The target was the HU family DNA-binding protein of Microbacterium keratanolyticum: MSTTIEPREKKTAESRISRTEFVQRAARRAKLPVRTMQAAYDALTEEIIDLVKAKNRVTLTGFGRFYQQPHKGHLAQASPGEKGSSTTRVPDYVVLKFSATRDANRRLSMTDEEAAAELLQKRRPVQRKTAAAGGQEG

The starting design was an 85-residue minibinder: GDDDDDDDDDSESSIESDIRFFKGVFRRVRRRAREDGDDDDEYDPSFLQEVKRFLFRFMLRNLRRAGASEEDLRRFRRLFRRLIQ

The two are predicted to dock like this:
Amino acid sequence: MSTTIEPREKKTAESRISRTEFVQRAARRAKLPVRTMQAAYDALTEEIIDLVKAKNRVTLTGFGRFYQQPHKGHLAQASPGEKGSSTTRVPDYVVLKFSATRDANRRLSMTDEEAAAELLQKRRPVQRKTAAAGGQEG
Amino acid sequence: GDDDDDDDDDSESSIESDIRFFKGVFRRVRRRAREDGDDDDEYDPSFLQEVKRFLFRFMLRNLRRAGASEEDLRRFRRLFRRLIQ
């Protein structure tokens, strides 16, 4: 309790992929040197945090958006005798949140078979976007 | 809106927003490469070119998965080339 480390972070049932392993896997997928992927990863994460800290919503098309979510502080109370701490003050804070697009969430829930079948049949109506052939028309 | 930025209707706005974000990303990479090139008198242009190429392919793939038309993809290539030089 004094550390405020939520039990969620301790060896959860889900396996963990370290930052190092994630970058190595991404580099292999992109066929790039690990050093190059590391630089891109660092820049991506830093840019997201800085923009979100400035209260921007960072949207990545086809993936999702990053934003901050404020949380009100309160007293975190345990029963008397738990850990020897009766109460701990949690100040106001913000957390980085990610919200996937609806399509990304659908894809996340699909099996590999369902996802493959959808890609073969994918015909998203781009009728609203036909006038956007110029893209930056506006 | 937190959910208003759905990918249904505004791909042109999304394309420009994506390019702006990755322009910032590339700028950070460039700045960091200058800082990390501590012992040589020159920057490493092949490294920066690799990163730029990766960002281009990454954005292009994302746009395709979001349903962008071939014309949208062609427009993205033009904008990327102009804005991220």
């Amino acid at each position: 309790m004094s550390t405020t480390i939520e039990p969620r972070e301790k060896k959860t049932a889900e396996s963990r992929i370290s930052r190092t392993e994630f970058v190595q896997r991404a580099a292999r997928r992109a066929k790039l040197p690990v050093r190059t992927m590391q630089a891109a990863y660092d820049a991506l994460t830093e840019e997201i945090i800085d923009l979100v800290k400035a209260k921007n919503r960072v949207t990545l098309t086809g993936f999702g958006r990053f934003y901050q979510q404020p949380h009100k502080g309160h007293l975190a109370q345990a029963s008397p005798g738990e850990k020897g701490s009766s109460t701990t003050r949690v100040p106001d804070y913000v957390v980085l949140k990610f919200s996937a697009t609806r399509d990304a969430n659908r894809r996340l829930s699909m099996t590999d078979e369902e996802a493959a079948a959808e890609l073969l049949q994918k015909r998203r109506p781009v009728q609203r976007k036909t006038a956007a052939a110029g893209g930056q028309e506006g | 809106g937190d959910d208003d930025d759905d990918d249904d209707d505004d791909s042109e706005s999304s394309i420009e927003s994506d390019i702006r974000f990755f322009k910032g990303v590339f700028r950070r990479v460039r700045r960091r490469a200058r800082e990390d090139g501590d012992d040589d008198d020159e920057y490493d242009p092949s490294f920066l070119q690799e990163v730029k190429r990766f960002l281009f392919r990454f954005m292009l793939r994302n746009l395709r998965r979001a349903g962008a038309s071939e014309e949208d993809l062609r427009r993205f290539r033009r904008l990327f080339r102009r804005l991220i030089q």

All structures and binding outcomes below were computed predictions, not measurements.

With D8N, E16D and A66D, binding was expected to decrease sharply relative to the starting design, which remained the template. No reliable bound arrangement emerged. Binder Asp8 had only grazed target Arg102, Glu16 had no steady partner, and Ala66 lay near the target's Thr61–Gly62 loop. A charge may have been unwelcome there, but these sparse contacts hardly explained the loss.

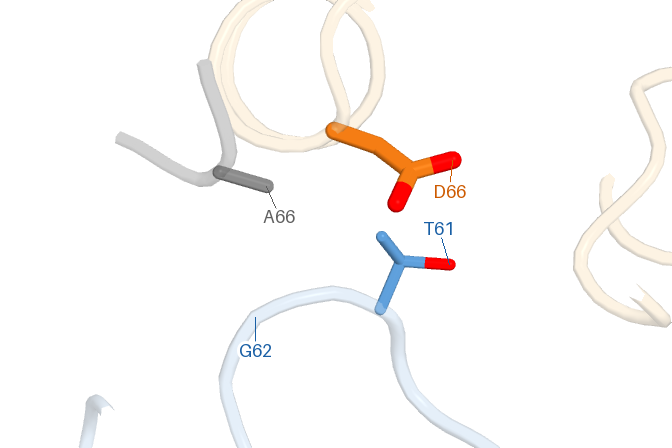
A66D near target Thr61 and Gly62, with the old side chain gray, the new one orange and target residues blue. Only one of the repeated predictions is pictured each time, with dashes for its possible hydrogen bonds; some don't hold up in repeat predictions, and the text doesn't count them.

Once E50D and R65S were made, the binder was predicted to grip more tightly, and this variant became the template. In a shifted pose, binder Asp50 still lay against target Leu32 but lacked the glutamate's Pro33 contact and hydrogen bond to Thr36. Binder Arg65 had pressed against the like-charged target Arg107, whereas Ser65 hydrogen-bonded to both Arg107 and Asp103. Relief of repulsion plausibly contributed, although neither substitution was tested alone.

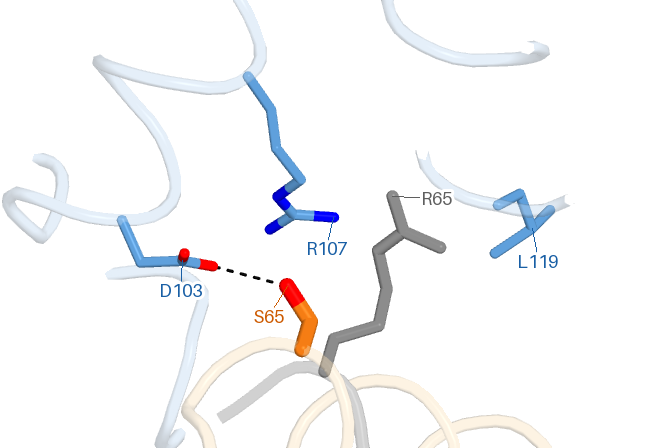
R65S with target Asp103, Arg107 and Leu119.

The G24N, R61E and A66S variant was a weaker predicted binder and was set aside. Binder Asn24 rested on target Glu47, Glu61 removed a like-charge pairing with target Arg29 while scarcely reaching it, and Ser66 brushed target Gly62 and Asp103. The pose moved and gained contacts elsewhere, leaving the decline unexplained.

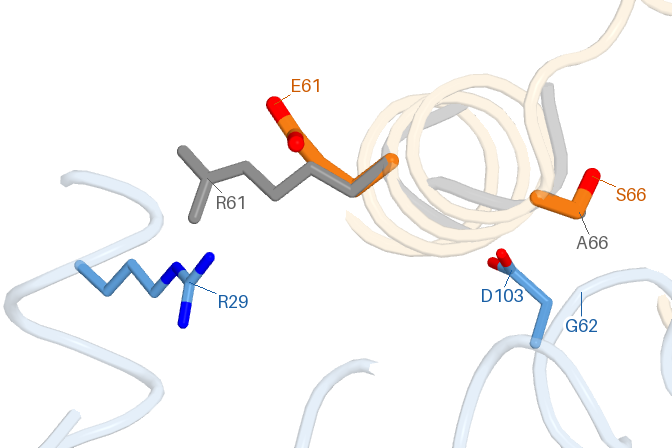
A66S and R61E with target Arg29, Gly62 and Asp103, the old binder overlaid on the new pose.

With E16R and F47V, the modelled binder held the target less firmly than the template did. Binder position 16 had no steady contact in either form. In the second helix, Phe47 had covered target Thr36 and Ala39, whereas the shorter valine only skimmed Thr36. The pose shifted, and binder Asp18 lost its hydrogen bond to the backbone of target Thr61, suggesting that the ring helped seat the binder.

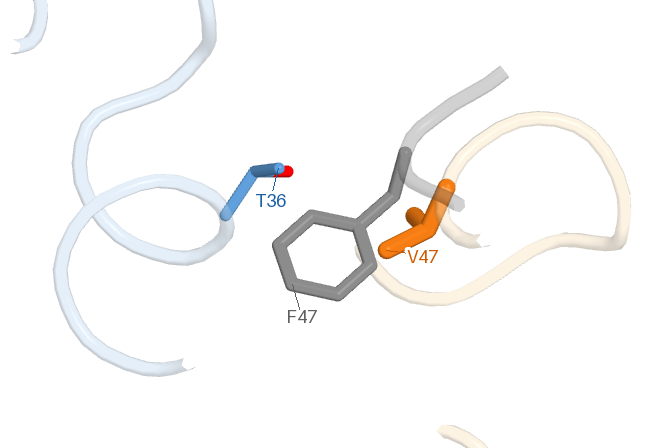
F47V beside target Thr36, the old binder overlaid on the new pose.

For predicted binding, S14A with R32K was roughly neutral, and the template was kept. Binder residue 14 barely reached target Thr61 in either form. Binder Arg32 had formed a salt bridge with target Glu46, while lysine found no lasting partner, so that bridge appeared dispensable.

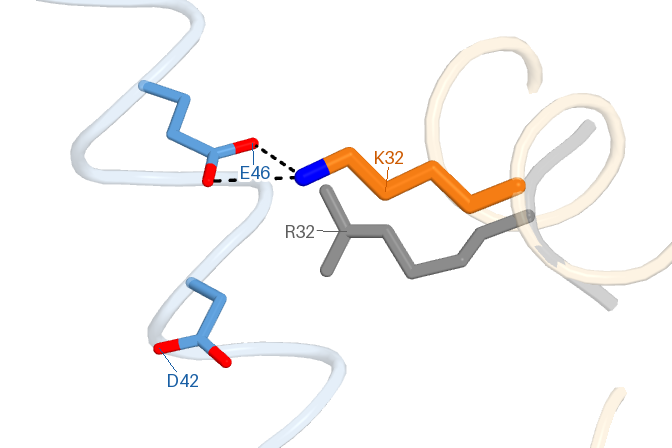
R32K near target Asp42 and Glu46.

Against the template, the S14L, R28H and Y43E variant lost heavily on predicted affinity. It could not be placed on the target with confidence. Binder Ser14 and Tyr43 had offered little contact, but Arg28, in the first helix, had lain across target Ala43 and formed salt bridges with Glu46, Glu47 and Asp50. Histidine, shorter and mostly uncharged, was probably a poor match for this acidic patch.

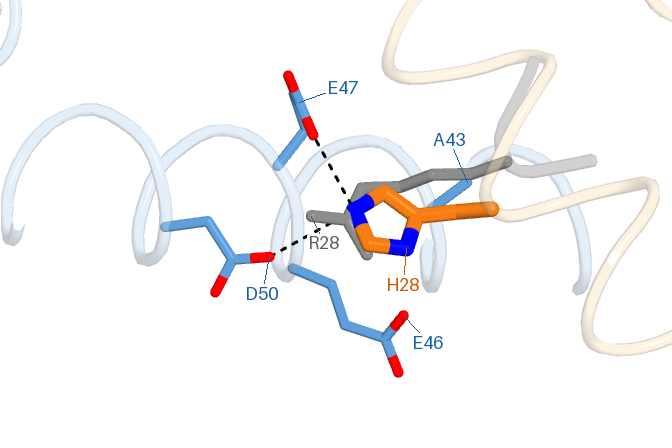
R28H with target Ala43, Glu46, Glu47 and Asp50.

For the D18Q, F21A and R28A variant, binding was expected to fall far below the template's. The model offered no dependable complex. Binder Asp18 had hydrogen-bonded to target Thr61, including its backbone, and Phe21 had nestled among target Leu44, Glu47, Ile48, Leu51, Val58 and Leu60. Alanine could supply neither that nonpolar bulk nor the charge of Arg28, but the separate costs could not be distinguished.

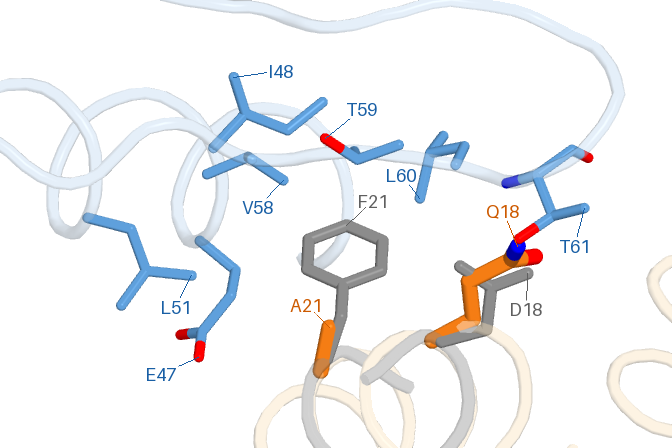
F21A and D18Q overlaid on the template's pose, with target Glu47, Ile48, Leu51 and Val58 to Thr61.

Once F54W and A66M were introduced, the predicted grip became much looser, and the template stood. No convincing pose was found. Binder Phe54 had fitted against target Ala30, Leu32, Met37 and Ala40, a nonpolar site that may have been too tight for tryptophan. Methionine at binder position 66 could also have crowded the target's Thr61–Gly62 loop.

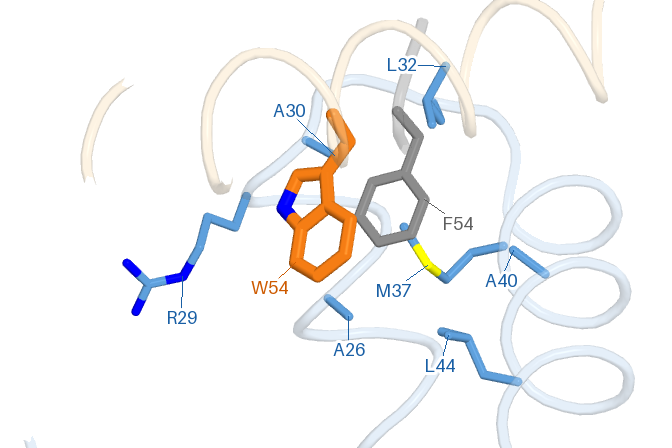
F54W overlaid on the template's pose, with nearby target residues including Ala30, Leu32, Met37 and Ala40.

The F22N and F58P variant was a far weaker predicted binder than the template. Its position on the target was left uncertain. Binder Phe22 had contacted target Leu44 and Leu60, which offered little to a polar asparagine. Binder Phe58 had only grazed Leu60, but proline there might have disrupted the second helix.

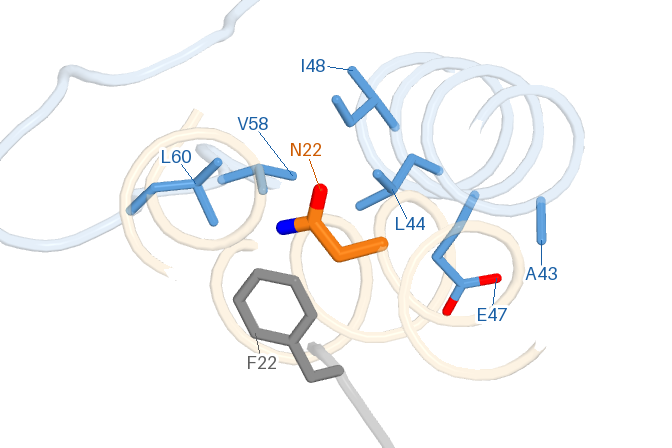
F22N overlaid on the template's pose, with nearby target residues including Leu44 and Leu60.

With D4S, D8N and F21A, the modelled hold was much less firm than the template's. Again no trustworthy complex emerged. The substitutions removed the charge through which binder Asp4 paired with target Arg65, neutralized the peripheral Asp8, and stripped the Phe21 ring from its hydrophobic pocket. Emptying that pocket seemed the likeliest cause, though it was not isolated.

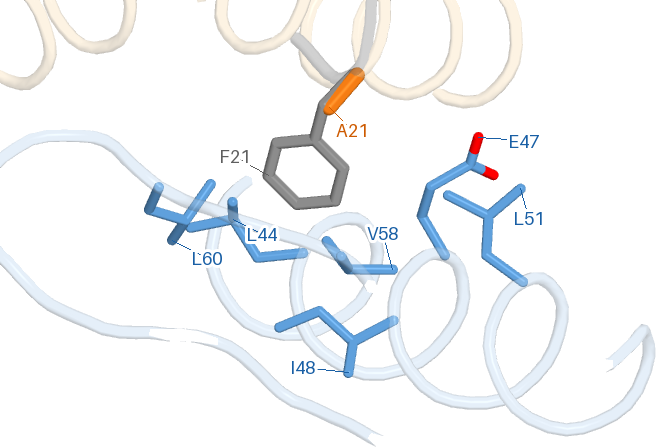
F21A overlaid on the template's pose, with target Leu44, Glu47, Ile48, Leu51, Val58 and Leu60.

For predicted binding, the combination of D5S, R28F and S65D was highly detrimental and was discarded. The binder had no well-defined placement. Its Asp5 had formed a salt bridge with target Arg102, and its Arg28 had bridged to the acidic patch, roles that neutral side chains could not fill. Aspartate replacing binder Ser65 might also have been repelled by target Asp103.

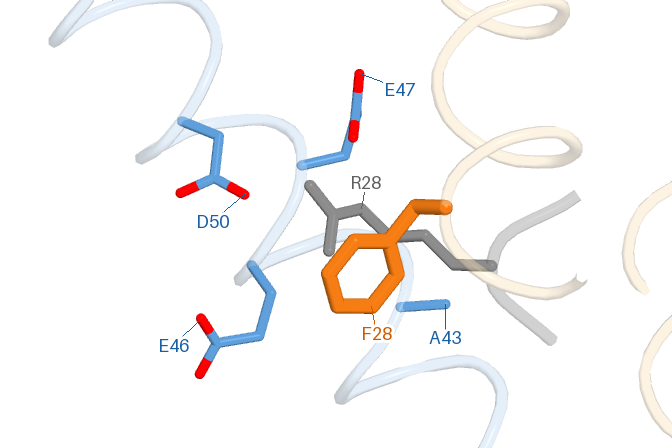
R28F with target Ala43, Glu46, Glu47 and Asp50.

Against the template, the F22W, F54V and S65W variant lost on predicted affinity. Binder Trp22 preserved contact with target Leu44 and Leu60, but Val54 reached only Leu32 and Met37, giving up Ala30 and Ala40. Binder Trp65 traded the serine's hydrogen bonds for packing against target Arg107, Met110, Ala115 and Leu119. The added surface apparently did not repay these losses.

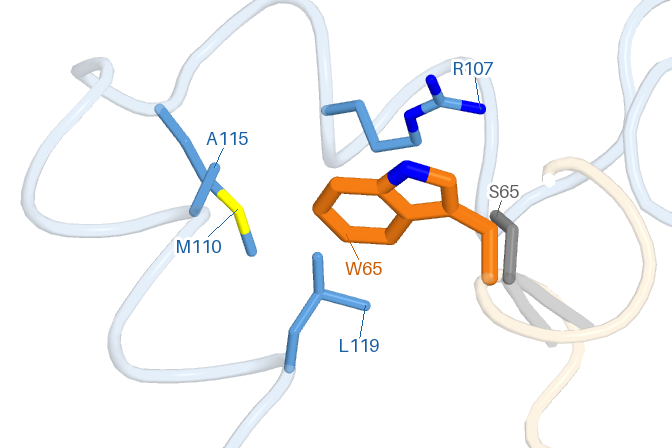
S65W with target Arg107, Met110, Ala115 and Leu119, the old binder overlaid on the new pose.

With D4E and F21L, binding was expected to decrease greatly relative to the template. Binder Glu4 lost the salt bridge to target Arg65, and Leu21 retained most of the phenylalanine's neighbors but missed target Leu51. New polar contacts to target Thr61 and Arg35 did not compensate. As with the alanine variants, the result suggested that the pocket favored a full aromatic ring.

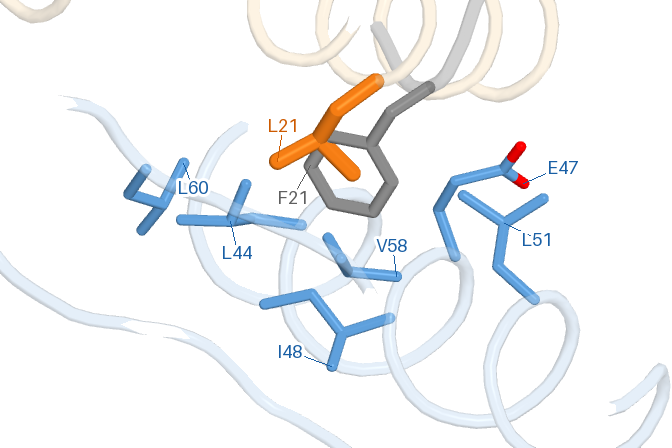
F21L with target Leu44, Glu47, Ile48, Leu51, Val58 and Leu60.

Once V25A, R30Q and L55F were made, the binder was predicted to grip more tightly, and all were carried into a new template. Binder Ala25 stayed against target Ala43 and Leu44 while releasing Glu47, and position 30 remained without a steady partner. Binder Leu55 had made no lasting contact, but Phe55 reached target Ala40 and Leu44. The ring plausibly extended the hydrophobic interface, perhaps helped by the smaller residue at 25.

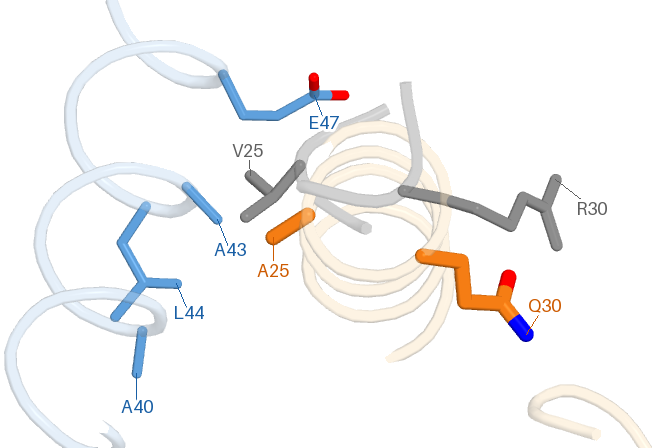
V25A and R30Q with target Ala40, Ala43, Leu44 and Glu47.

As a variant of this template, D2H with R28Q and A66L was a much weaker predicted binder and was dropped. Binder position 2 stayed unengaged. Gln28 hydrogen-bonded to target Glu47 and Asp50 but lacked the arginine's salt bridges, again suggesting that charge mattered. Binder Leu66 pressed against target Thr61, Gly62 and Asp103, and Asn62 gained a hydrogen bond to the Thr61 backbone. However, binder Leu63 left Thr61 and Ser65 lost its bond to Asp103, possibly through crowding.

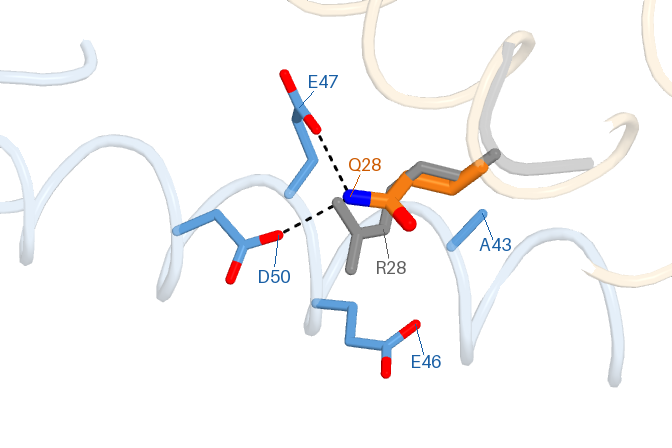
R28Q with target Ala43, Glu46, Glu47 and Asp50.

With D4N, A25Q and E70M, the modelled binder held the target far less firmly than the template did. No credible bound structure resulted. Binder Asp4 and Glu70 had no steady contacts in this template, whereas Ala25 sat directly against target Ala43 and Leu44. A long, polar glutamine probably fitted poorly where alanine and valine had both been accommodated.

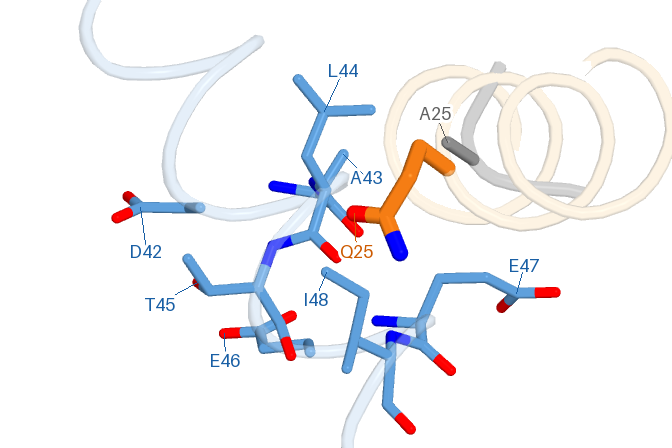
A25Q overlaid on the template's pose, with target Asp42 to Ile48.

For predicted binding, D9G with F55L and S65A was strongly detrimental, leaving the template unchanged. Binder position 9 had no steady partner in either form. Leu55 touched target Leu44 but not Ala40, and Ala65 lacked the hydroxyl that had bonded to target Asp103 and Arg107. This supported roles for Phe55 and Ser65 without separating them.

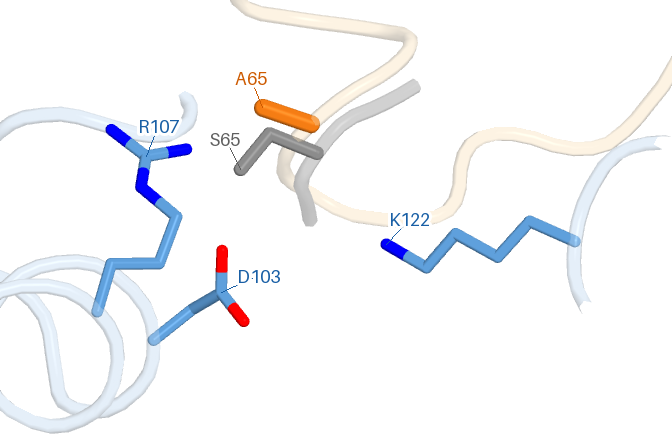
S65A with target Asp103, Arg107 and Lys122.

Against the template, the D4A and L63Y variant lost on predicted affinity. Binder position 4 remained unengaged, and Tyr63 lay on target Thr61 as leucine had. Binder Glu42 gained a salt bridge to target Arg35, but Asp18 no longer packed against target Leu60 and Thr61, hinting that the larger ring disturbed the fit there.

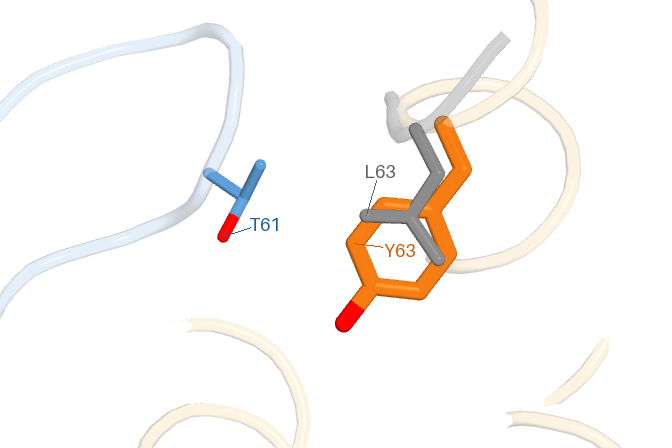
L63Y beside target Thr61.

The best design overall carried V25A, R30Q, E50D, L55F and R65S, had a confidently modelled interface, and was predicted to bind far better than the starting design: GDDDDDDDDDSESSIESDIRFFKGAFRRVQRRAREDGDDDDEYDPSFLQDVKRFFFRFMLRNLRSAGASEEDLRRFRRLFRRLIQ

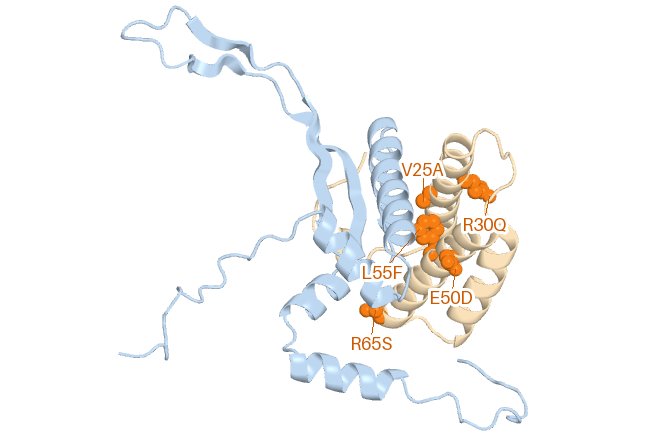
The final complex, with the target pale blue, the binder pale orange and side chains differing from the start as orange spheres.

Although substitutions were always tested in groups, the predictions favored a phenylalanine-rich binder face. Phe21 filled the target pocket around Ile48, Leu51, Val58 and Leu60, Phe22 and Phe55 met Leu44, Phe47 covered Thr36 and Ala39, and Phe54 occupied the site between Ala30 and Ala40. Small nonpolar residues suited binder positions 25 and 66, and leucine suited 63. The favored polar contacts were binder Asp18 with target Thr61, a positive Arg28 against Glu46, Glu47 and Asp50, and a small, hydrogen-bonding Ser65 beside Asp103 and Arg107. The predictions argued against shrinking the phenylalanines, using tryptophan at 54, neutralizing position 28, enlarging positions 25, 63 or 66, or placing a positive charge next to target Arg107.